A minibinder against an SRPBCC family protein

The starting design was a helical minibinder of 75 residues, seated against a largely hydrophobic patch on an SRPBCC family protein from a Crocinitomicaceae bacterium.

Target sequence: MISKSQSIMINSSIEICFKTPIYCDVKEIMTGYGPLPASEGVIEDYTWANPKGCRTVLAFGKPLCTEKIISREENSYWKYELINFQQSTFFFVKKVIGEITINESKSNQCKVKTRYTFVHKGILSWPITFLFVHLLWSGLQKKGINNIKKLAENNPSFMYPKAKNS

Starting design: DEFIKQLGKFFTPSKSKRFVIRRELVDMLKDMSEEEIKLMKENFKEVVKKFPDEKKRKFLLDTFEEAEKEALALK

Co-folded model of the target and the binder:
Amino acid sequence: MISKSQSIMINSSIEICFKTPIYCDVKEIMTGYGPLPASEGVIEDYTWANPKGCRTVLAFGKPLCTEKIISREENSYWKYELINFQQSTFFFVKKVIGEITINESKSNQCKVKTRYTFVHKGILSWPITFLFVHLLWSGLQKKGINNIKKLAENNPSFMYPKAKNS
Amino acid sequence: DEFIKQLGKFFTPSKSKRFVIRRELVDMLKDMSEEEIKLMKENFKEVVKKFPDEKKRKFLLDTFEEAEKEALALK
Repeated sequence: MISKSQSIMINSSIEICFKTPIYCDVKEIMTGYGPLPASEGVIEDYTWANPKGCRTVLAFGKPLCTEKIISREENSYWKYELINFQQSTFFFVKKVIGEITINESKSNQCKVKTRYTFVHKGILSWPITFLFVHLLWSGLQKKGINNIKKLAENNPSFMYPKAKNS
Repeated sequence: DEFIKQLGKFFTPSKSKRFVIRRELVDMLKDMSEEEIKLMKENFKEVVKKFPDEKKRKFLLDTFEEAEKEALALK
């Protein structure tokens, strides 16, 4: 398994910092990095954001994988998984475990940490997984947490989406 | 293979990348036996050989060798 963690200080309430990463339009977070494309959105229903909730991630004009909420600890922690990868670009990936930890440092300032763990398909896939995580994914992850910061700070009364109402 | 070519074209070697990659490699290798490290090194070389740029291949191989030495020294 190959993991990468990154953290950022966000000047917003703990509730906004907790909800923004999961509730916002994923196209605002996953904006691409190098050869990694920007998000083409998701197909989700009312179960998303709660444990056992799932959504379909779209890339290259078709389904890429299923994203599933595993754990939700209010204002503190998210755990989710990316499973059932359906595109050959990710041939080496069995699943990805995402974790988000939120710690309040003071009023309206939180440290938000993201950790992604790539579970590769056996030992022979480890070098490509290692290089992918630390050369490409880490850049996408960094852009993602910066985008979360911008959303959370520019939208202090963030209207949790039911974003499907737009 | 196409993915490896794109990966190889994208990244630019730097001191910060060398440090990050070396640290991550040491953390992974430090818990392995010498035989496991040899196997991992052979697998790493096979992937790196597919990179099109000689400077990038050397950067990655040199970084692995530094991490290997550091991991073995921790035993």

All structures were computed, and every verdict on binding came from a prediction about the interface, not a measurement.

The binder's first helix laid Phe3, Ile4 and Leu7 along the helical stretch from target Ile128 to Leu136, while Phe10 reached the target's Tyr33–Pro35 loop. Its other helices gathered around target Trp126, Phe130 and Leu131. Each step was compared with the incumbent, the best design at that point. Residues belong to the binder unless labelled as the target's.

1. Leu25Lys with Phe44Trp ranked far worse than the starting design. Both original residues had touched target Trp126, and the variant could not be placed reliably. A buried charge or an oversized ring could have been responsible.

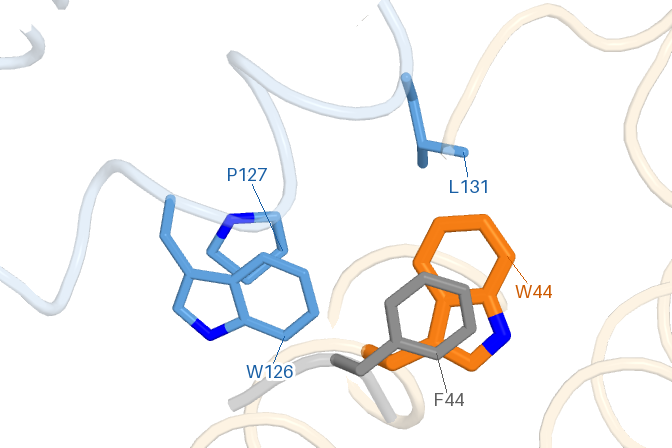
Phe44Trp overlaid on the earlier design's pose, with the old side chain gray, the new one orange, and target Trp126, Pro127 and Leu131 blue. Each close-up shows one of several predicted models, with close polar atoms joined by dashes; the text follows the consensus of the predictions, so the two can differ.

2. Gly8Ala with Met40Arg was predicted to be helpful, and both were kept. Position 8 made no lasting target contact either way, and arginine retained methionine's contact with target Trp126 but not Ile123. The contacts did not explain the gain, though alanine may have steadied the first helix.

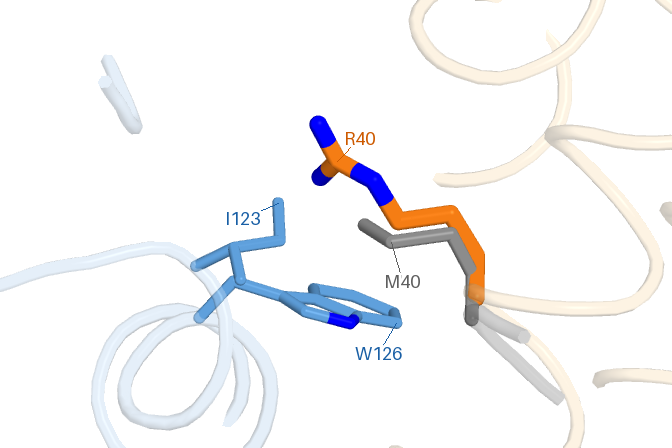
Met40Arg beside target Ile123 and Trp126.

3. Leu60Met was predicted to be harmless but offered no advantage, so the incumbent stayed. The flexible methionine kept target Leu131 and also reached target Leu135, extra contact that apparently counted for little.

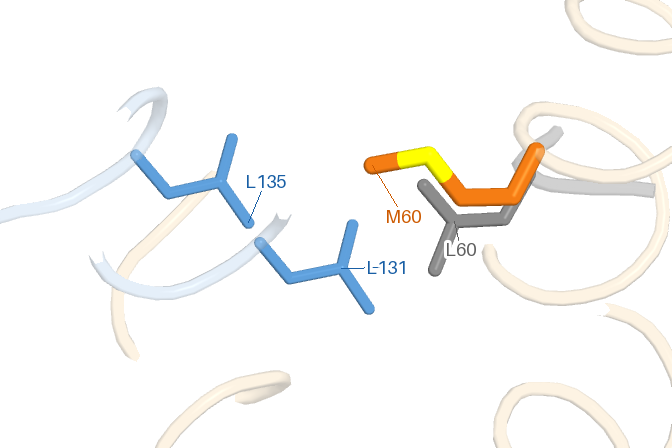
Leu60Met with target Leu131 and Leu135.

4. Ile4Leu and Arg40Gln together lowered predicted affinity and were dropped. Leucine lost isoleucine's hold on target Ile128, and Phe64 came away from target Trp126. Glutamine stayed against that tryptophan and added a hydrogen bond, which was evidently not enough to compensate.

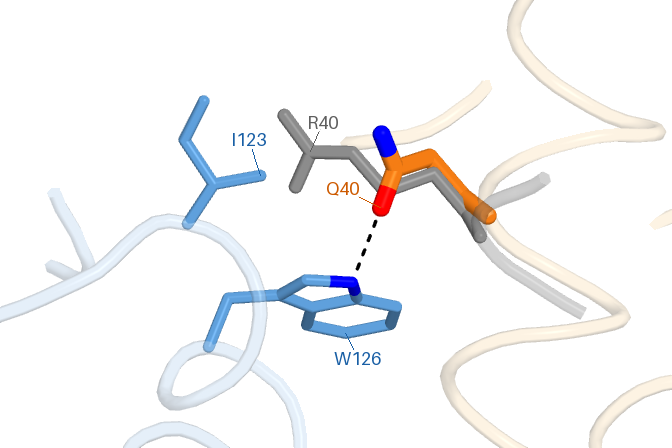
Arg40Gln near target Ile123 and Trp126.

5. Phe3Leu with Asn43Leu ranked better and became the incumbent. Leu3 kept the phenylalanine's contacts except target Phe91. Where Asn43 had only grazed the surface, Leu43 rested on target Ile123 and Pro127, and Leu39 also reached that isoleucine. A better match to this nonpolar patch seemed a likely reason, although the mutations were not tested separately.

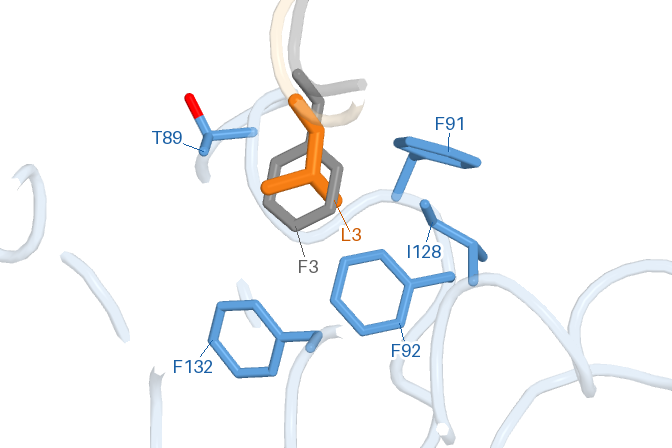
Phe3Leu among target Phe91, Phe92, Ile128 and Phe132.

6. Ile21Leu left the ranking essentially unchanged and was not adopted. Isoleucine had touched target Phe130, and leucine extended this to target His134 and Leu135. Again, a broader footprint alone brought no predicted benefit.

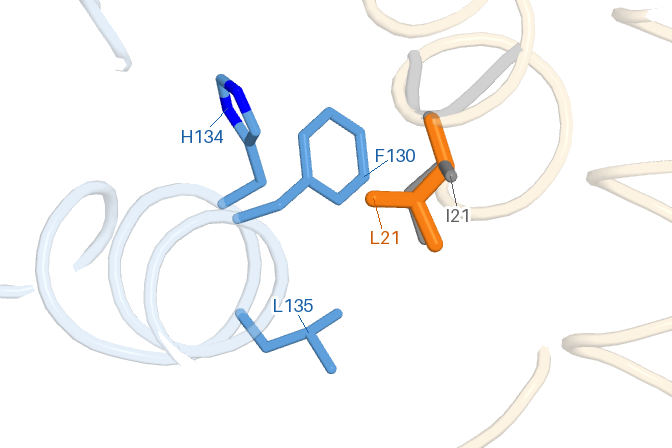
Ile21Leu beside target Phe130, His134 and Leu135.

7. Phe10Val with Leu43Lys was expected to hurt and was set aside. The small valine kept target Pro35 and Leu136 but no longer reached target Tyr33 and Gly34. Lysine left target Ile123 and Pro127 for neighbouring Leu124. Either loss of nonpolar cover could have accounted for the decline.

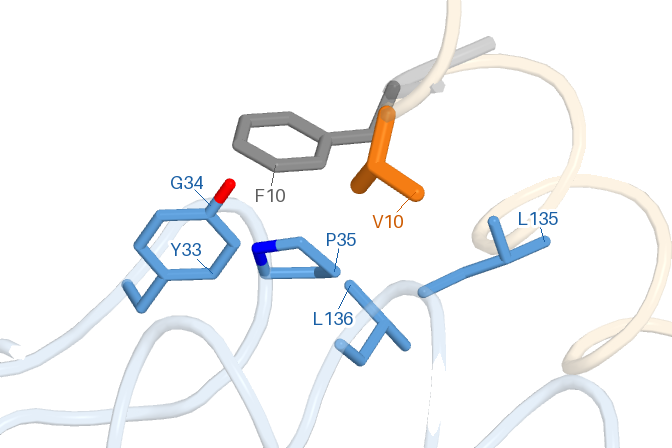
Phe10Val against target Tyr33, Gly34, Pro35 and Leu136.

8. With Glu24Asp and Leu25Gln, predicted affinity was lower, and the incumbent stood. Glu24 had formed a salt bridge with target Lys4 and lain against target Phe130 and His134; the shorter aspartate only hydrogen-bonded to the histidine. Gln25 kept target Phe130 but lost Trp126. Both changes plausibly left the aromatic surface less well covered.

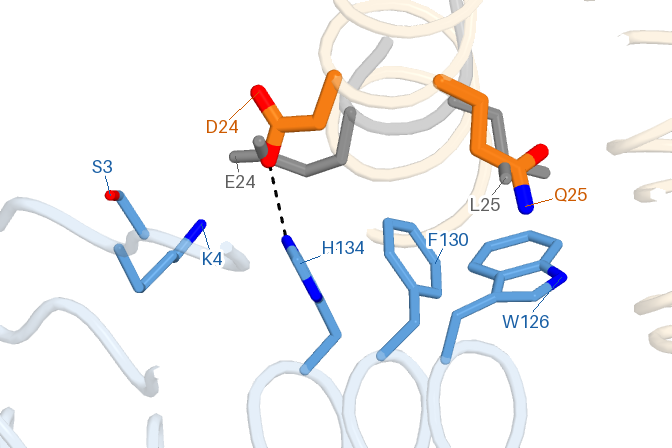
Glu24Asp and Leu25Gln with target Lys4, Trp126, Phe130 and His134.

9. Ile21Leu, this time with Val47Ala, ranked better, and both were carried forward. Leu21 again added target His134 and Leu135, while alanine touched target Pro127 just as valine had. Since Ile21Leu alone had been neutral, the gain pointed to Val47Ala, by itself or in concert with Leu21. Alanine's smaller size or greater liking for helices may have mattered.

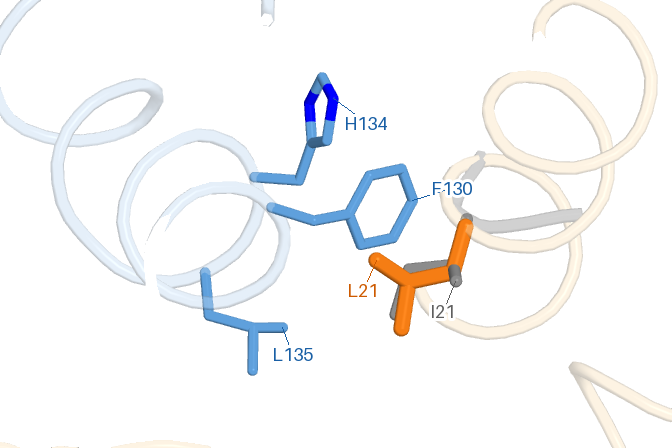
Ile21Leu facing target Phe130, His134 and Leu135.

10. Leu7Ser with Phe11Tyr was predicted to be harmful and was discarded. Leu7 had spanned target Leu131, Leu135 and Leu136, whereas serine reached only the last. Tyrosine preserved phenylalanine's contact with target Leu135, so suspicion fell mainly on the small polar serine facing a cluster of leucines.

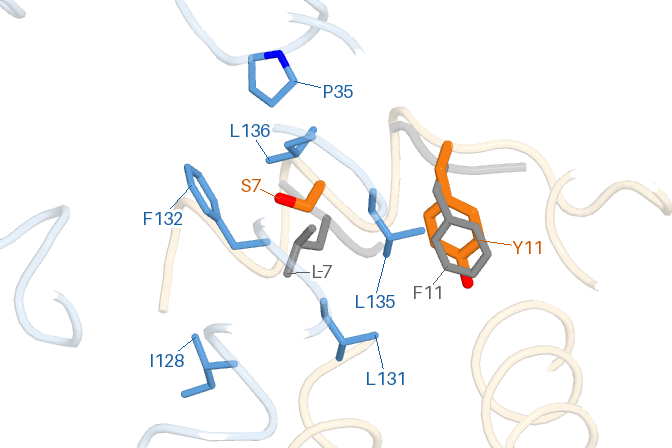
Leu7Ser and Phe11Tyr near target Leu131, Leu135 and Leu136.

11. Leu3Glu ranked about level with the incumbent, which was retained. Glutamate gave up target Phe92, Ile128 and Phe132 and settled against target Thr89 and Phe91. So near the end of the chain, a charged side chain may have had room to find another resting place.

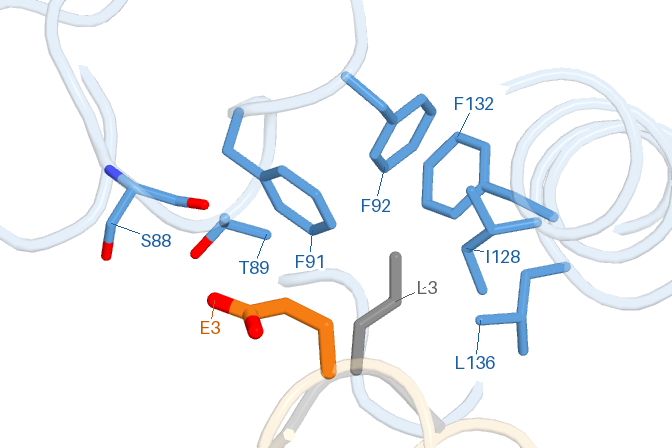
Leu3Glu among target Thr89, Phe91, Phe92, Ile128 and Phe132.

12. Phe11Val made little difference to predicted affinity and was not kept. Phenylalanine had leaned on target Leu135, which valine scarcely brushed, suggesting that the ring at this loop position was dispensable.

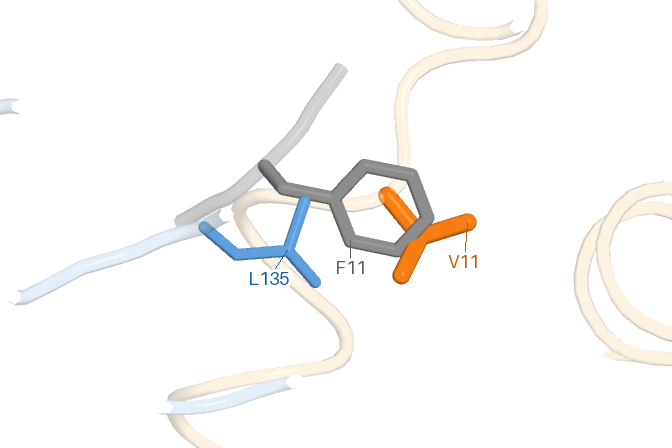
Phe11Val next to target Leu135.

13. Leu7Asn with Leu60Val ranked far worse and was rejected. Like serine before it, Asn7 lost target Leu131 and Leu135, while Val60 still met target Leu131. Leu25 and Phe64 also parted from target Trp126. This strengthened the case for a hydrophobic residue at position 7, though valine might have disturbed the binder's own packing.

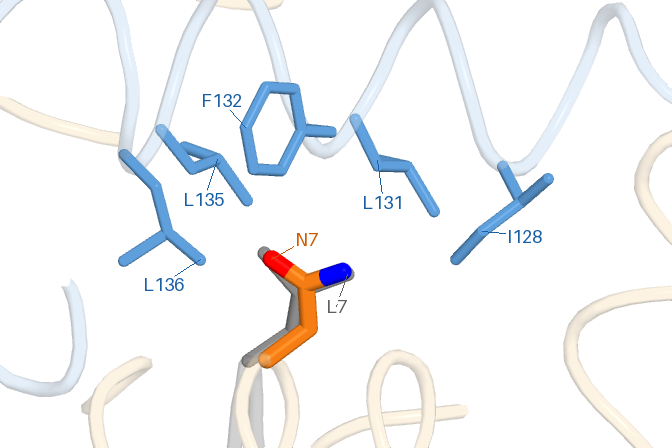
Leu7Asn facing target Leu131, Leu135 and Leu136.

14. Leu3Phe with Arg40Asp was expected to hurt badly, and neither was kept. Phe3 regained target Phe91. Asp40 hydrogen-bonded to target Trp126 but lost target Ile123, which arginine touched in this incumbent. As with glutamine, a shorter hydrogen-bonding residue seemed a poor substitute for arginine, although the return of Phe3 may have shared the blame.

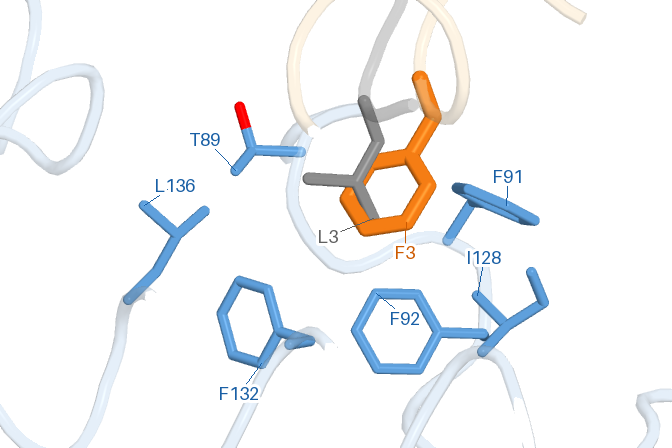
Leu3Phe with target Phe91, Phe92, Ile128 and Phe132.

15. Predicted affinity was much lower with Leu43Met and Phe44Val, so the incumbent remained. Methionine kept target Ile123 and traded target Trp126 for Pro127. Val44 still touched target Trp126 but lost Leu131, and Leu21 slipped off target Phe130. Removing the large ring may have left a hollow that loosened its neighbours.

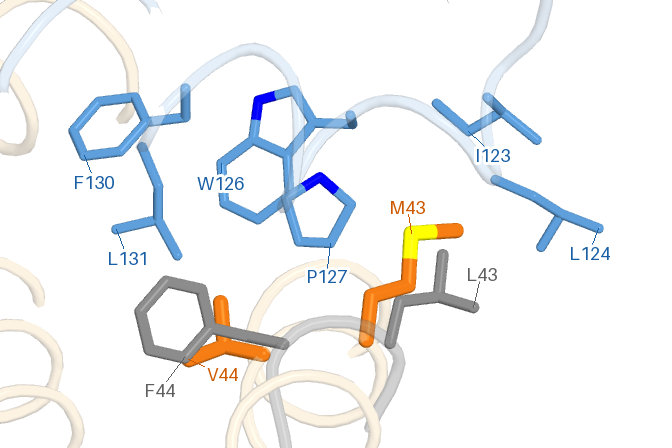
Leu43Met and Phe44Val beside target Ile123, Trp126, Pro127 and Leu131.

16. Phe10Trp was predicted to be helpful and joined the incumbent. Tryptophan touched target Tyr33, Gly34, Pro35 and Leu136 just as phenylalanine had, but its broader ring probably covered the loop more fully. Leu3 also shifted from target Phe92 and Ile128 toward target Leu36, Thr89 and Phe90, and Leu7 left target Leu131, so the helix may have reseated.

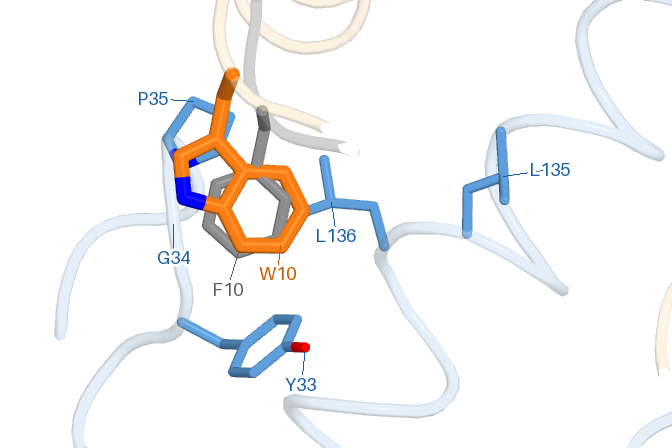
Phe10Trp against target Tyr33, Gly34, Pro35 and Leu136.

17. Glu24Asp with Leu39Val ranked worse and was dropped. Aspartate gained a salt bridge to target Lys4 and a hydrogen bond to target His134, yet again lost target Phe130. Position 39 only skimmed target Ile123 either way, while Leu3 lost its new loop contacts. The polar bonds apparently did not repay the lost packing.

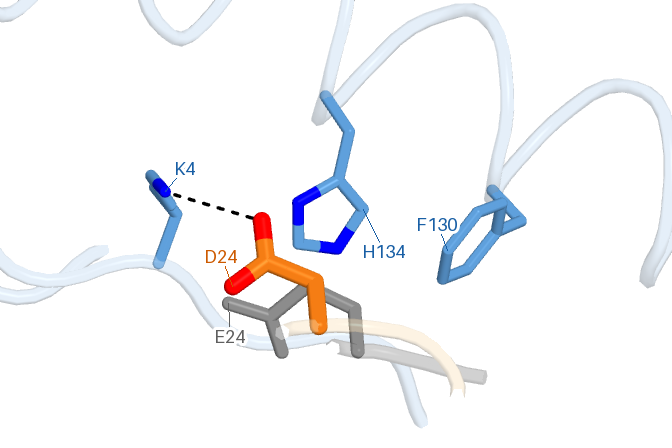
Glu24Asp with target Lys4, Phe130 and His134.

The best design came from step 16 and ranked far better than the start. It carried Phe3Leu, Gly8Ala, Phe10Trp, Ile21Leu, Met40Arg, Asn43Leu and Val47Ala.

Final design: DELIKQLAKWFTPSKSKRFVLRRELVDMLKDMSEEEIKLRKELFKEAVKKFPDEKKRKFLLDTFEEAEKEALALK

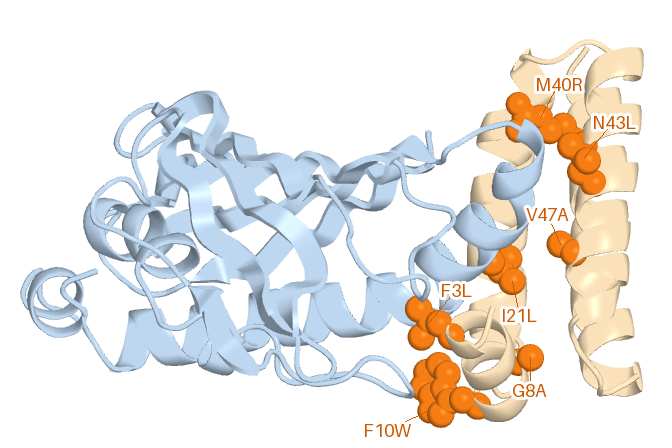
The final complex, with the target pale blue, the binder pale orange, and side chains that differ from the start as orange spheres.

Against this target, the predictions favored hydrophobic cover of its Ile123–Leu136 stretch and its Tyr33–Pro35 loop. The clearest preference was for a large aromatic at binder position 10, with tryptophan the best tried. Paired mutations suggested leucine at 7 for the target's leucine cluster, Leu25 and Phe44 around target Trp126, and Leu43 on target Ile123. They also supported the long side chains of Glu24 and Arg40, and a small alanine at 47 in the presence of Leu21. Positions 3 and 11 were more forgiving, and position 60 accepted methionine. The predictions went against designs that put polar residues at 7, 25 or 43, shrank the rings at 10 or 44, or shortened 24 or 40, even when new hydrogen bonds formed.